# Nanobody variants against Clostridium HypA

The target is the hydrogenase maturation nickel metallochaperone HypA from Clostridium.

Target sequence: MHDTILLNKISDSLEALCKAHNIKRIKRLSIIVDKNSHVDSENLYDHLRSFNSNLAGEWTEIVVEKEQLDSQVAILHSIEGDKENIEE

Starting nanobody, numbered sequentially along the chain: ELQLVESGGGLVQAGGSLTVSCAASGRTFSDYGMGWSRQAPGKERELVAGITNDGTTFYADTVKGRFTISRDNAKNTLYLQMNSLKPEDTAMYYCAAFTDIGGIYQVAYWGQGTQVTVSG

Folding the sequences together gives this model.
Amino acid sequence: MHDTILLNKISDSLEALCKAHNIKRIKRLSIIVDKNSHVDSENLYDHLRSFNSNLAGEWTEIVVEKEQLDSQVAILHSIEGDKENIEE
Amino acid sequence: ELQLVESGGGLVQAGGSLTVSCAASGRTFSDYGMGWSRQAPGKERELVAGITNDGTTFYADTVKGRFTISRDNAKNTLYLQMNSLKPEDTAMYYCAAFTDIGGIYQVAYWGQGTQVTVSG
């Protein structure tokens, strides 16, 4: 629970970004966080499954890289996903 | 509506220096954070350096101390000064414009890239 604020910010930004680009399901996500952040691929995945389950699932690959950043900073470096009706 | 065009790439010997530039066209360059990412063959694109619209800089550990990002808002130009170049710095270098929404940076525009090749 230590980095819930950052996880919520990431989740909200991803939801907005996917809505803006008509992405229904996230296939791959690349995000960069501070080296001291507790955010990693496992807890981000769990967070997205709990709060954004329409976007993230077993099909979702999450890459979290650690870099020397200011605390509370994250960079949504790239996102790849299925657009509406792609699976049909 | 920001268009980004990189230039200044080339072949350089290890230990050498090179500056790449990114010219922005359109409107509102000063409203964006800017950054450089690079992609070597067979690898994911990785962040190299960023600079916010208020001048705060960020660097990947692999380039910290060797690379310097800067911007000239009057010329709508982003720069990356690369010193002490190593063969592992070989990559296509991309200019990026990003927005800051609540502490989360999102890349809004990418350039086409300029190739930097470090030999030796």
């Amino acid at each position: 629970m230590h980095d819930t604020i950052l996880l919520n910010k990431i989740s909200d930004s991803l939801e907005a970004l996917c809505k803006a680009h008509n992405i229904k399901r996230i296939k791959r996500l690349s995000i960069i966080v501070d080296k001291n952040s507790h955010v990693d691929s496992e807890n981000l995945y769990d967070h997205l499954r709990s709060f954004n389950s329409n976007l993230a699932g077993e099909w979702t690959e999450i890459v979290v890289e650690k870099e020397q950043l200011d605390s509370q900073v994250a960079i949504l470096h790239s996102i790849e996903g299925d657009k509406e009706n792609i699976e049909e | 509506e920001l268009q980004l065009v990189e230039s200044g790439g080339g072949l350089v010997q290890a230990g050498g220096s090179l500056t790449v530039s990114c010219a922005a066209s359109g409107r509102t360059f000063s409203d964006y954070g800017m950054g450089w990412s690079r992609q070597a063959p067979g690898k994911e694109r990785e962040l190299v350096a960023g600079i916010t619209n208020d001048g705060t800089t960020f660097y990947a550990d692999t380039v910290k101390g060797r690379f310097t990002i800067s911007r000239d808002n009057a010329k709508n130009t982003l720069y990356l000064q690369m010193n002490s170049l190593k063969p592992e710095d070989t990559a296509m270098y991309y200019c990026a414009a990003f927005t800051d929404i609540g502490g989360i940076y999102q890349v809004a525009y990418w350039g086409q890239g300029t190739q930097v090749t470090v030999s030796g």

Every structure here is computed, and every effect on binding is judged from a model's assessment of the interface rather than measured.

## CDR3 along the target strand

The first candidate is G102Q+Q106E, in the binder's CDR3, where Gly102 grazes target Lys9 and Gln106 rests on target Leu76. It ranks about level with the start, which remains the working design. Gln102 makes a backbone hydrogen bond with Lys9 and Glu106 lies against target Leu17, with no net predicted benefit.

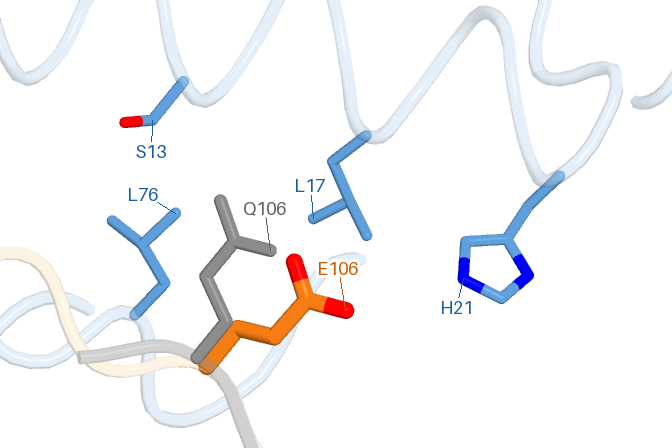
Q106E near target Ser13, Leu17, His21 and Leu76, with the old side chain gray, the new one orange and target residues blue. Dashes in these pictures mark polar contacts in a single prediction; the text counts only contacts that most of the models share.

F58H+Y105V replaces two aromatics. Phe58 in CDR2 touches target Leu69, while Tyr105 covers target Val73 and Ile75 and pairs its backbone with target Ala74 and Leu76. The candidate ranks far worse and has no reliable predicted pose. Lost hydrophobic packing is plausible, but neither edit can be blamed alone.

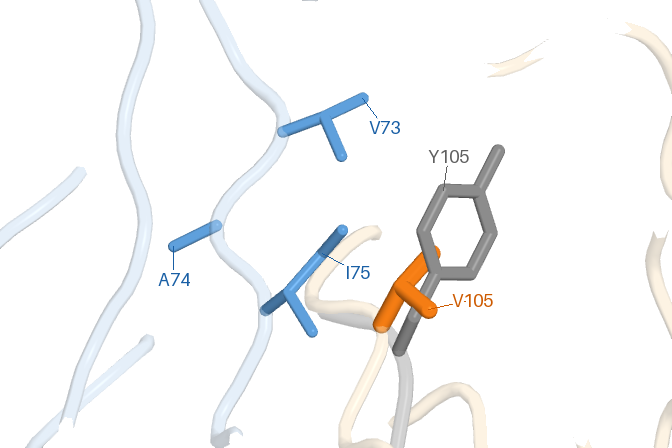
Y105V beside target Val73, Ala74 and Ile75.

Q106G removes the side chain that rests on target Leu76. This ranks far better and becomes the working design. Gly106 only skims target Leu17 and Leu76, but binder Val107 gains a backbone-to-backbone hydrogen bond with Leu76, and binder Leu47 reaches target Ile75. Removing bulk probably lets CDR3 settle closer and extend its pairing with the strand.

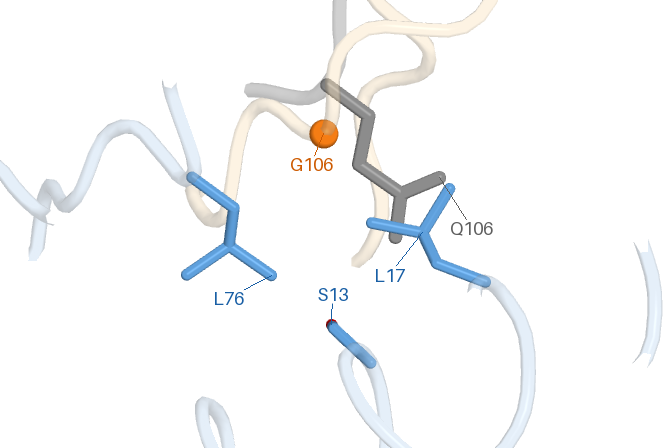
Q106G with target Ser13, Leu17 and Leu76.

F58G+I104Y alters Phe58, now against target Glu67, Leu69 and Ile75, and Ile104, which sits between the target's helix (Lys9, Ser13) and strand (Ala74, Leu76). The pair ranks far worse. The binder cannot be placed with confidence, which could reflect the missing ring at 58, the added ring at 104, or both.

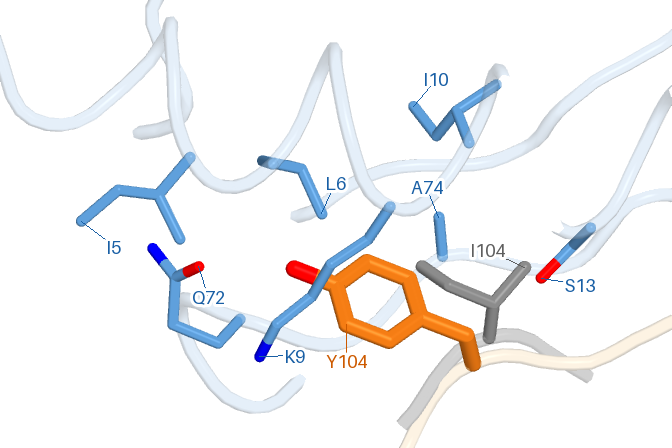
I104Y overlaid on the working design's pose, near target Lys9, Ile10, Ser13 and Ala74.

I104Y alone changes the same isoleucine between helix and strand while retaining Phe58. It too ranks far worse, with an uncertain pose. The tyrosine is therefore enough to do the damage, probably because its ring is too large for the space.

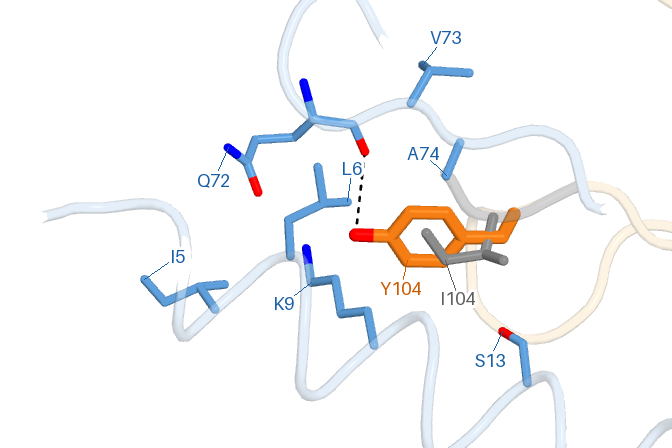
I104Y among target Leu6, Lys9, Ser13 and Ala74.

G106A adds a methyl group where glycine skims target Leu17 and Leu76. The result ranks worse. Ala106 meets Leu76, but binder Leu47 and Tyr105 both lose their packing against target Ile75. Even a small side chain appears to prop the binder away from the strand.

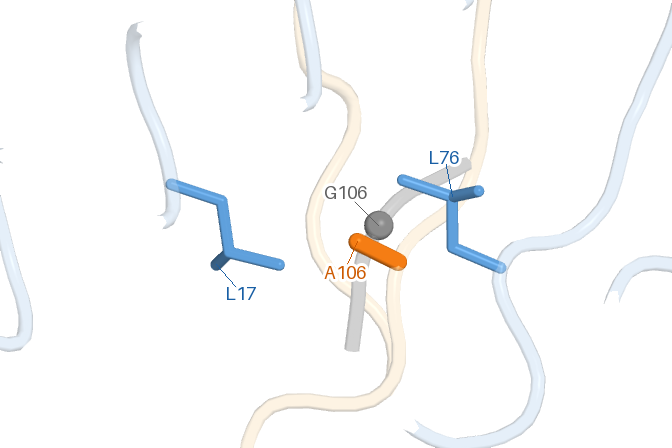
G106A next to target Leu17 and Leu76.

In F98Y+Y105M, both original CDR3 rings touch target Ile75, and Tyr105 also covers target Val73. This combination ranks far worse. Tyr98 still touches Ile75, whereas Met105 keeps the backbone hydrogen bonds but loses the side-chain packing. That suggests backbone pairing is insufficient, although the two edits are not separated.

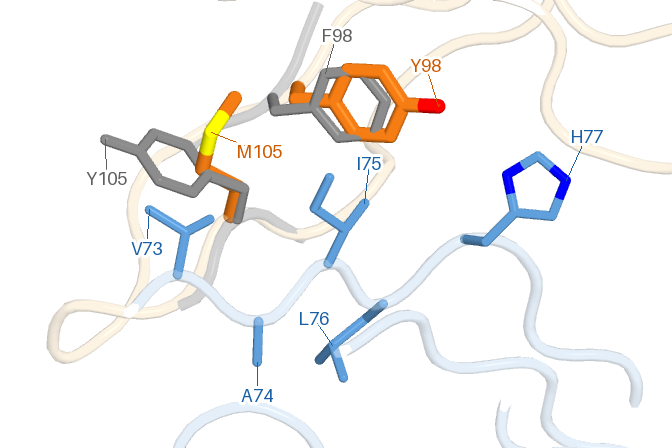
F98Y+Y105M along target residues Val73 to His77.

I104R puts a long, charged side chain where isoleucine contacts target Lys9, Ser13, Ala74 and Leu76. It ranks far worse, and no dependable pose emerges. Arginine is likely too big for this partly hydrophobic site, and Lys9 may repel it.

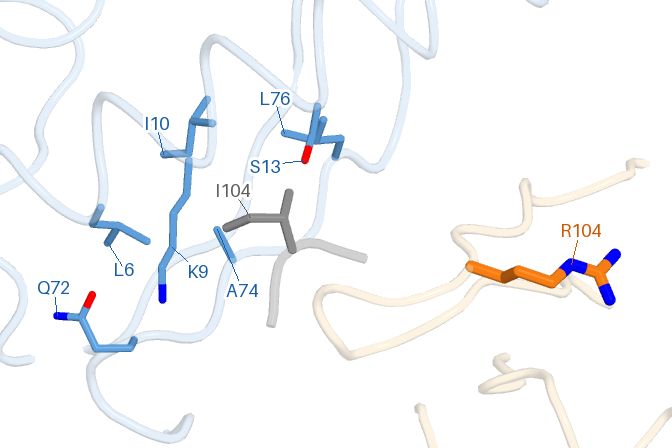
I104R overlaid on the working design's pose, near target Lys9, Ser13, Ala74 and Leu76.

## CDR3 between helix and strand

Y59R+A108L edits two marginal contacts: Tyr59 in CDR2 brushes target Glu67, and Ala108 in CDR3 brushes target His21. The candidate ranks better, and both edits enter the working design. Arg59 has no stable partner, while Leu108 packs against target Leu17. Backbone hydrogen bonds also form from binder Asp61 to Glu67 and binder Val107 to His21. The hydrophobic contact is a plausible contributor, but neither edit is tested alone.

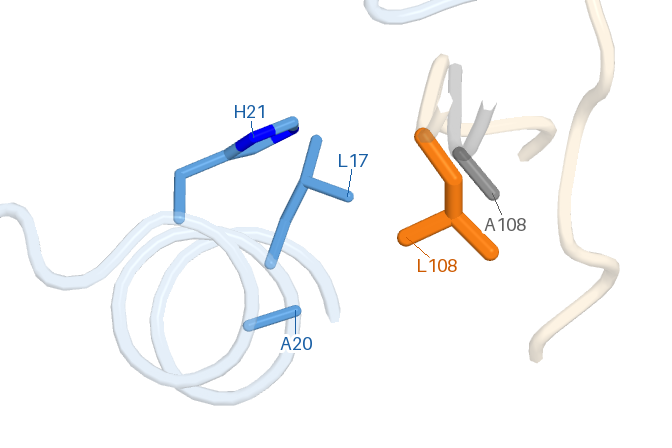
A108L facing target Leu17, Ala20 and His21.

V107P replaces a valine that leans on target His77 and hydrogen-bonds through its backbone to target His21 and Leu76. The proline version ranks far worse. It keeps the His21 bond and touches Leu76, but the Leu76 bond and His77 packing disappear. Proline has no backbone NH to donate, which probably interrupts the strand pairing.

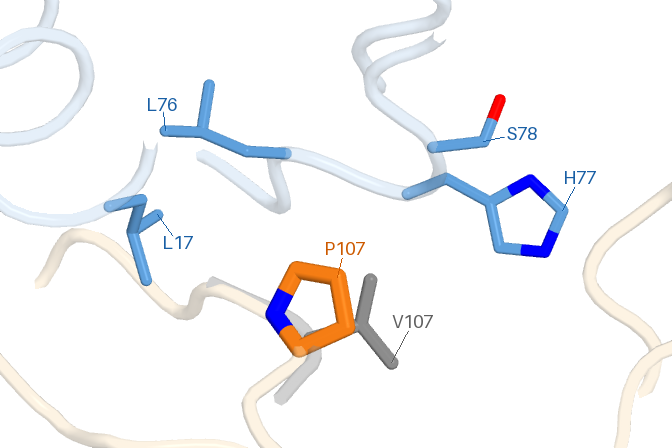
V107P with target Leu17, Leu76, His77 and Ser78.

I104T+G106A changes the isoleucine between helix and strand together with the glycine beside target Leu17 and Leu76. Together they rank far worse. Thr104 hydrogen-bonds to target Ser13 and still touches target Lys9 and Ala74, but leaves Leu76; Ala106 contacts Leu17 and Leu76. Binder Asp61, Gly103 and Val107 each lose a backbone hydrogen bond, suggesting a shifted fit. G106A is already unfavorable alone, so threonine's share is unclear.

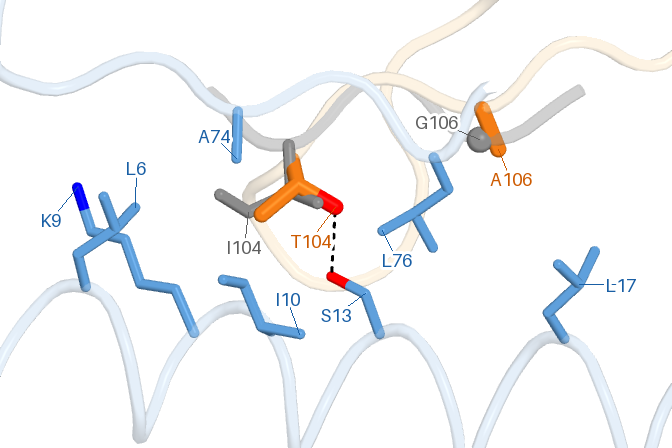
I104T+G106A near target Lys9, Ser13, Leu17, Ala74 and Leu76.

With V107Q, a longer polar side chain replaces the valine lying on target His77. This ranks far worse. The backbone bonds to target His21 and Leu76 survive, but the His77 packing is lost, as with proline. Valine's compact side chain thus seems to matter in its own right.

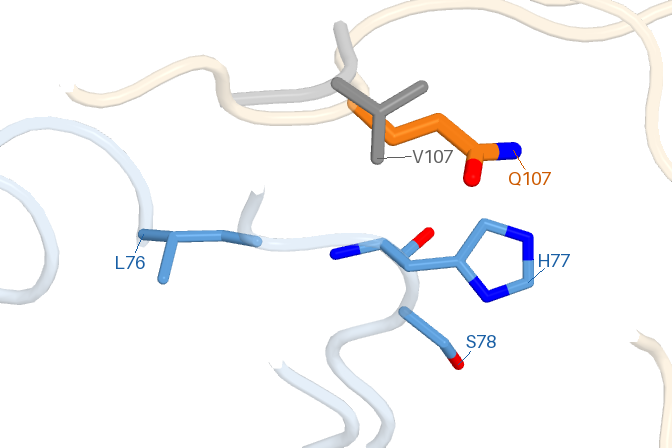
V107Q beside target Leu76, His77 and Ser78.

I104W brings tryptophan into the isoleucine's site among target Lys9, Ser13, Ala74 and Leu76. The candidate ranks far worse, with no trustworthy pose. As with tyrosine and arginine, crowding is the likely cause.

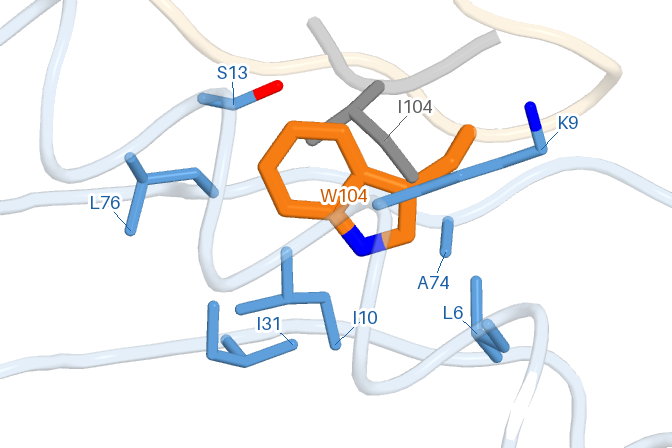
I104W among target Lys9, Ile10, Ser13, Ala74 and Leu76.

Y105F removes only the hydroxyl from the ring covering target Val73 and Ile75. It ranks far worse. Phe105 retains that packing and the backbone bonds to target Ala74 and Leu76, so the contacts do not explain the drop.

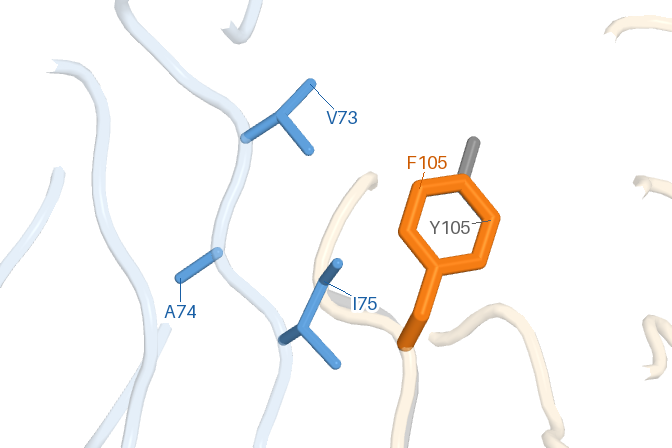
Y105F against target Val73, Ala74 and Ile75.

## The rim of the CDR3 site

G103M adds a side chain to a glycine whose backbone pairs with target Ala74. The edit ranks far worse. Met103 keeps the bond and reaches target Asp70, Gln72 and Val73; binder Leu108 gains contact with target His21, while binder Leu47 loses target His77. Glycine may allow a loop shape that the added contacts cannot make up for.

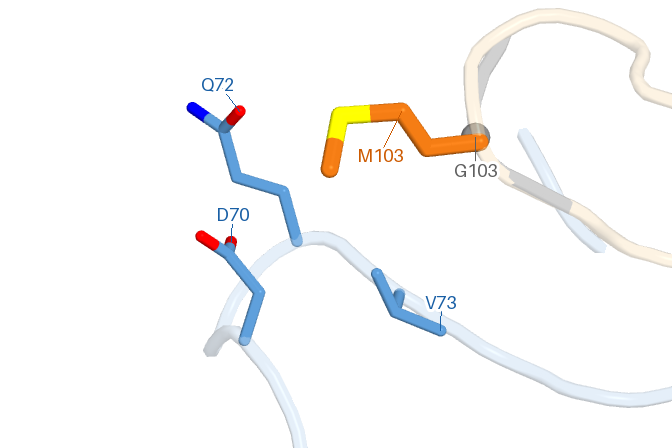
G103M near target Asp70, Gln72 and Val73.

T99R changes a CDR3 threonine that has no consistent contact with the target. It ranks better and joins the working design. Arg99 only grazes Ala16 and Ala20 on the target helix, too little to offer a clear explanation.

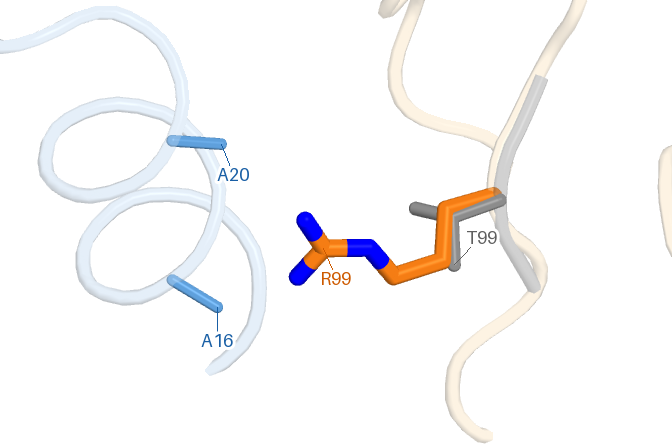
T99R beside target Ala16 and Ala20.

L108N puts a polar amide in place of a leucine now in light contact with target Leu17, Ala20 and His21. This candidate ranks far worse. Asn108 hydrogen-bonds to His21, binder Ile101 engages target Ser13, and binder Arg45 meets target His77. However, binder Gly103 and Val107 lose their backbone bonds to target Ala74 and His21, respectively. The loop may be rearranging at the expense of its backbone contacts.

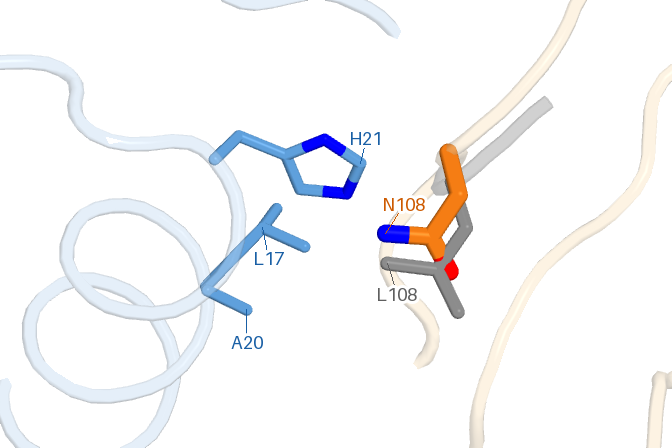
L108N facing target Leu17, Ala20 and His21.

F98A strips away a ring that rests on target Ile75. It ranks worse. Ala98 makes no lasting contact, binder Leu47 also loses Ile75, and binder Val107 loses its bond to target His21, although binder Leu108 packs against target Leu17. The ring probably supports a hydrophobic cluster around Ile75.

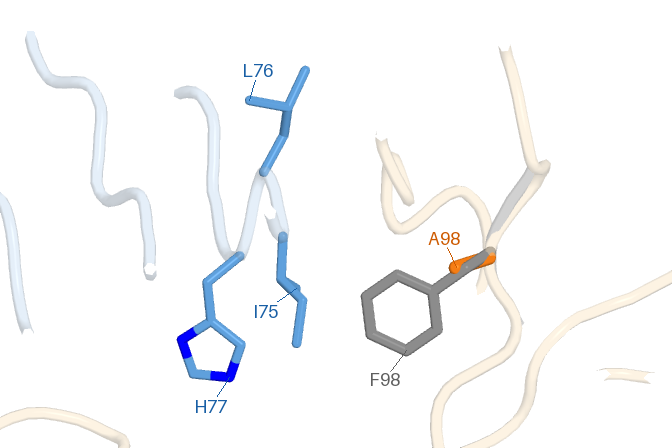
F98A with target Ile75, Leu76 and His77.

## The whole interface

The best design overall carries Y59R+T99R+Q106G+A108L. It ranks far better than the start, and its interface is predicted with confidence.

Final sequence: ELQLVESGGGLVQAGGSLTVSCAASGRTFSDYGMGWSRQAPGKERELVAGITNDGTTFRADTVKGRFTISRDNAKNTLYLQMNSLKPEDTAMYYCAAFRDIGGIYGVLYWGQGTQVTVSG

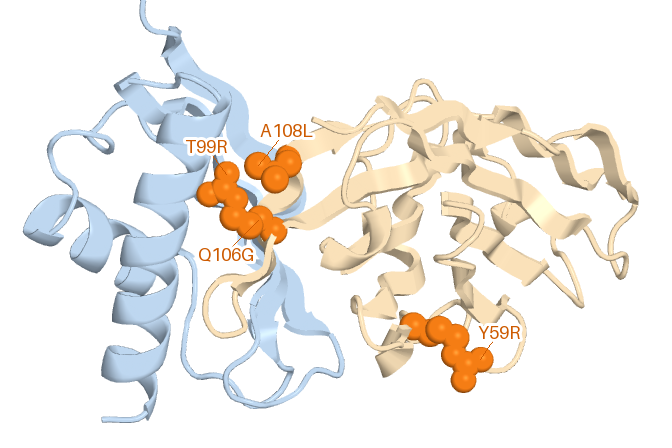
The final complex, with the target pale blue, the binder pale orange and side chains that differ from the start as orange spheres.

The predictions favor a CDR3 that pairs with the target strand at Ala74 and Leu76 through the backbones of binder Gly103, Tyr105 and Val107. Along this stretch they prefer glycine at 103 and 106, isoleucine at 104 between helix and strand, tyrosine specifically at 105, and valine at 107 against target His77. Nearby, they favor Phe98 on target Ile75, leucine over asparagine at 108, and arginine over threonine at 99.

Outside CDR3, binder Leu47 and Phe58 supply hydrophobic packing, Ser37 and Trp110 meet target His77, and Glu44 and Asp61 form salt bridges with target Arg28 and Lys35. None of these is edited alone, so their individual importance is unknown.

The predictions argue against large residues at 104, added bulk at 103 or 106, proline or glutamine at 107, and removing the ring at 98. New side-chain contacts tend to be a poor trade when they cost backbone hydrogen bonds or packing along the target strand.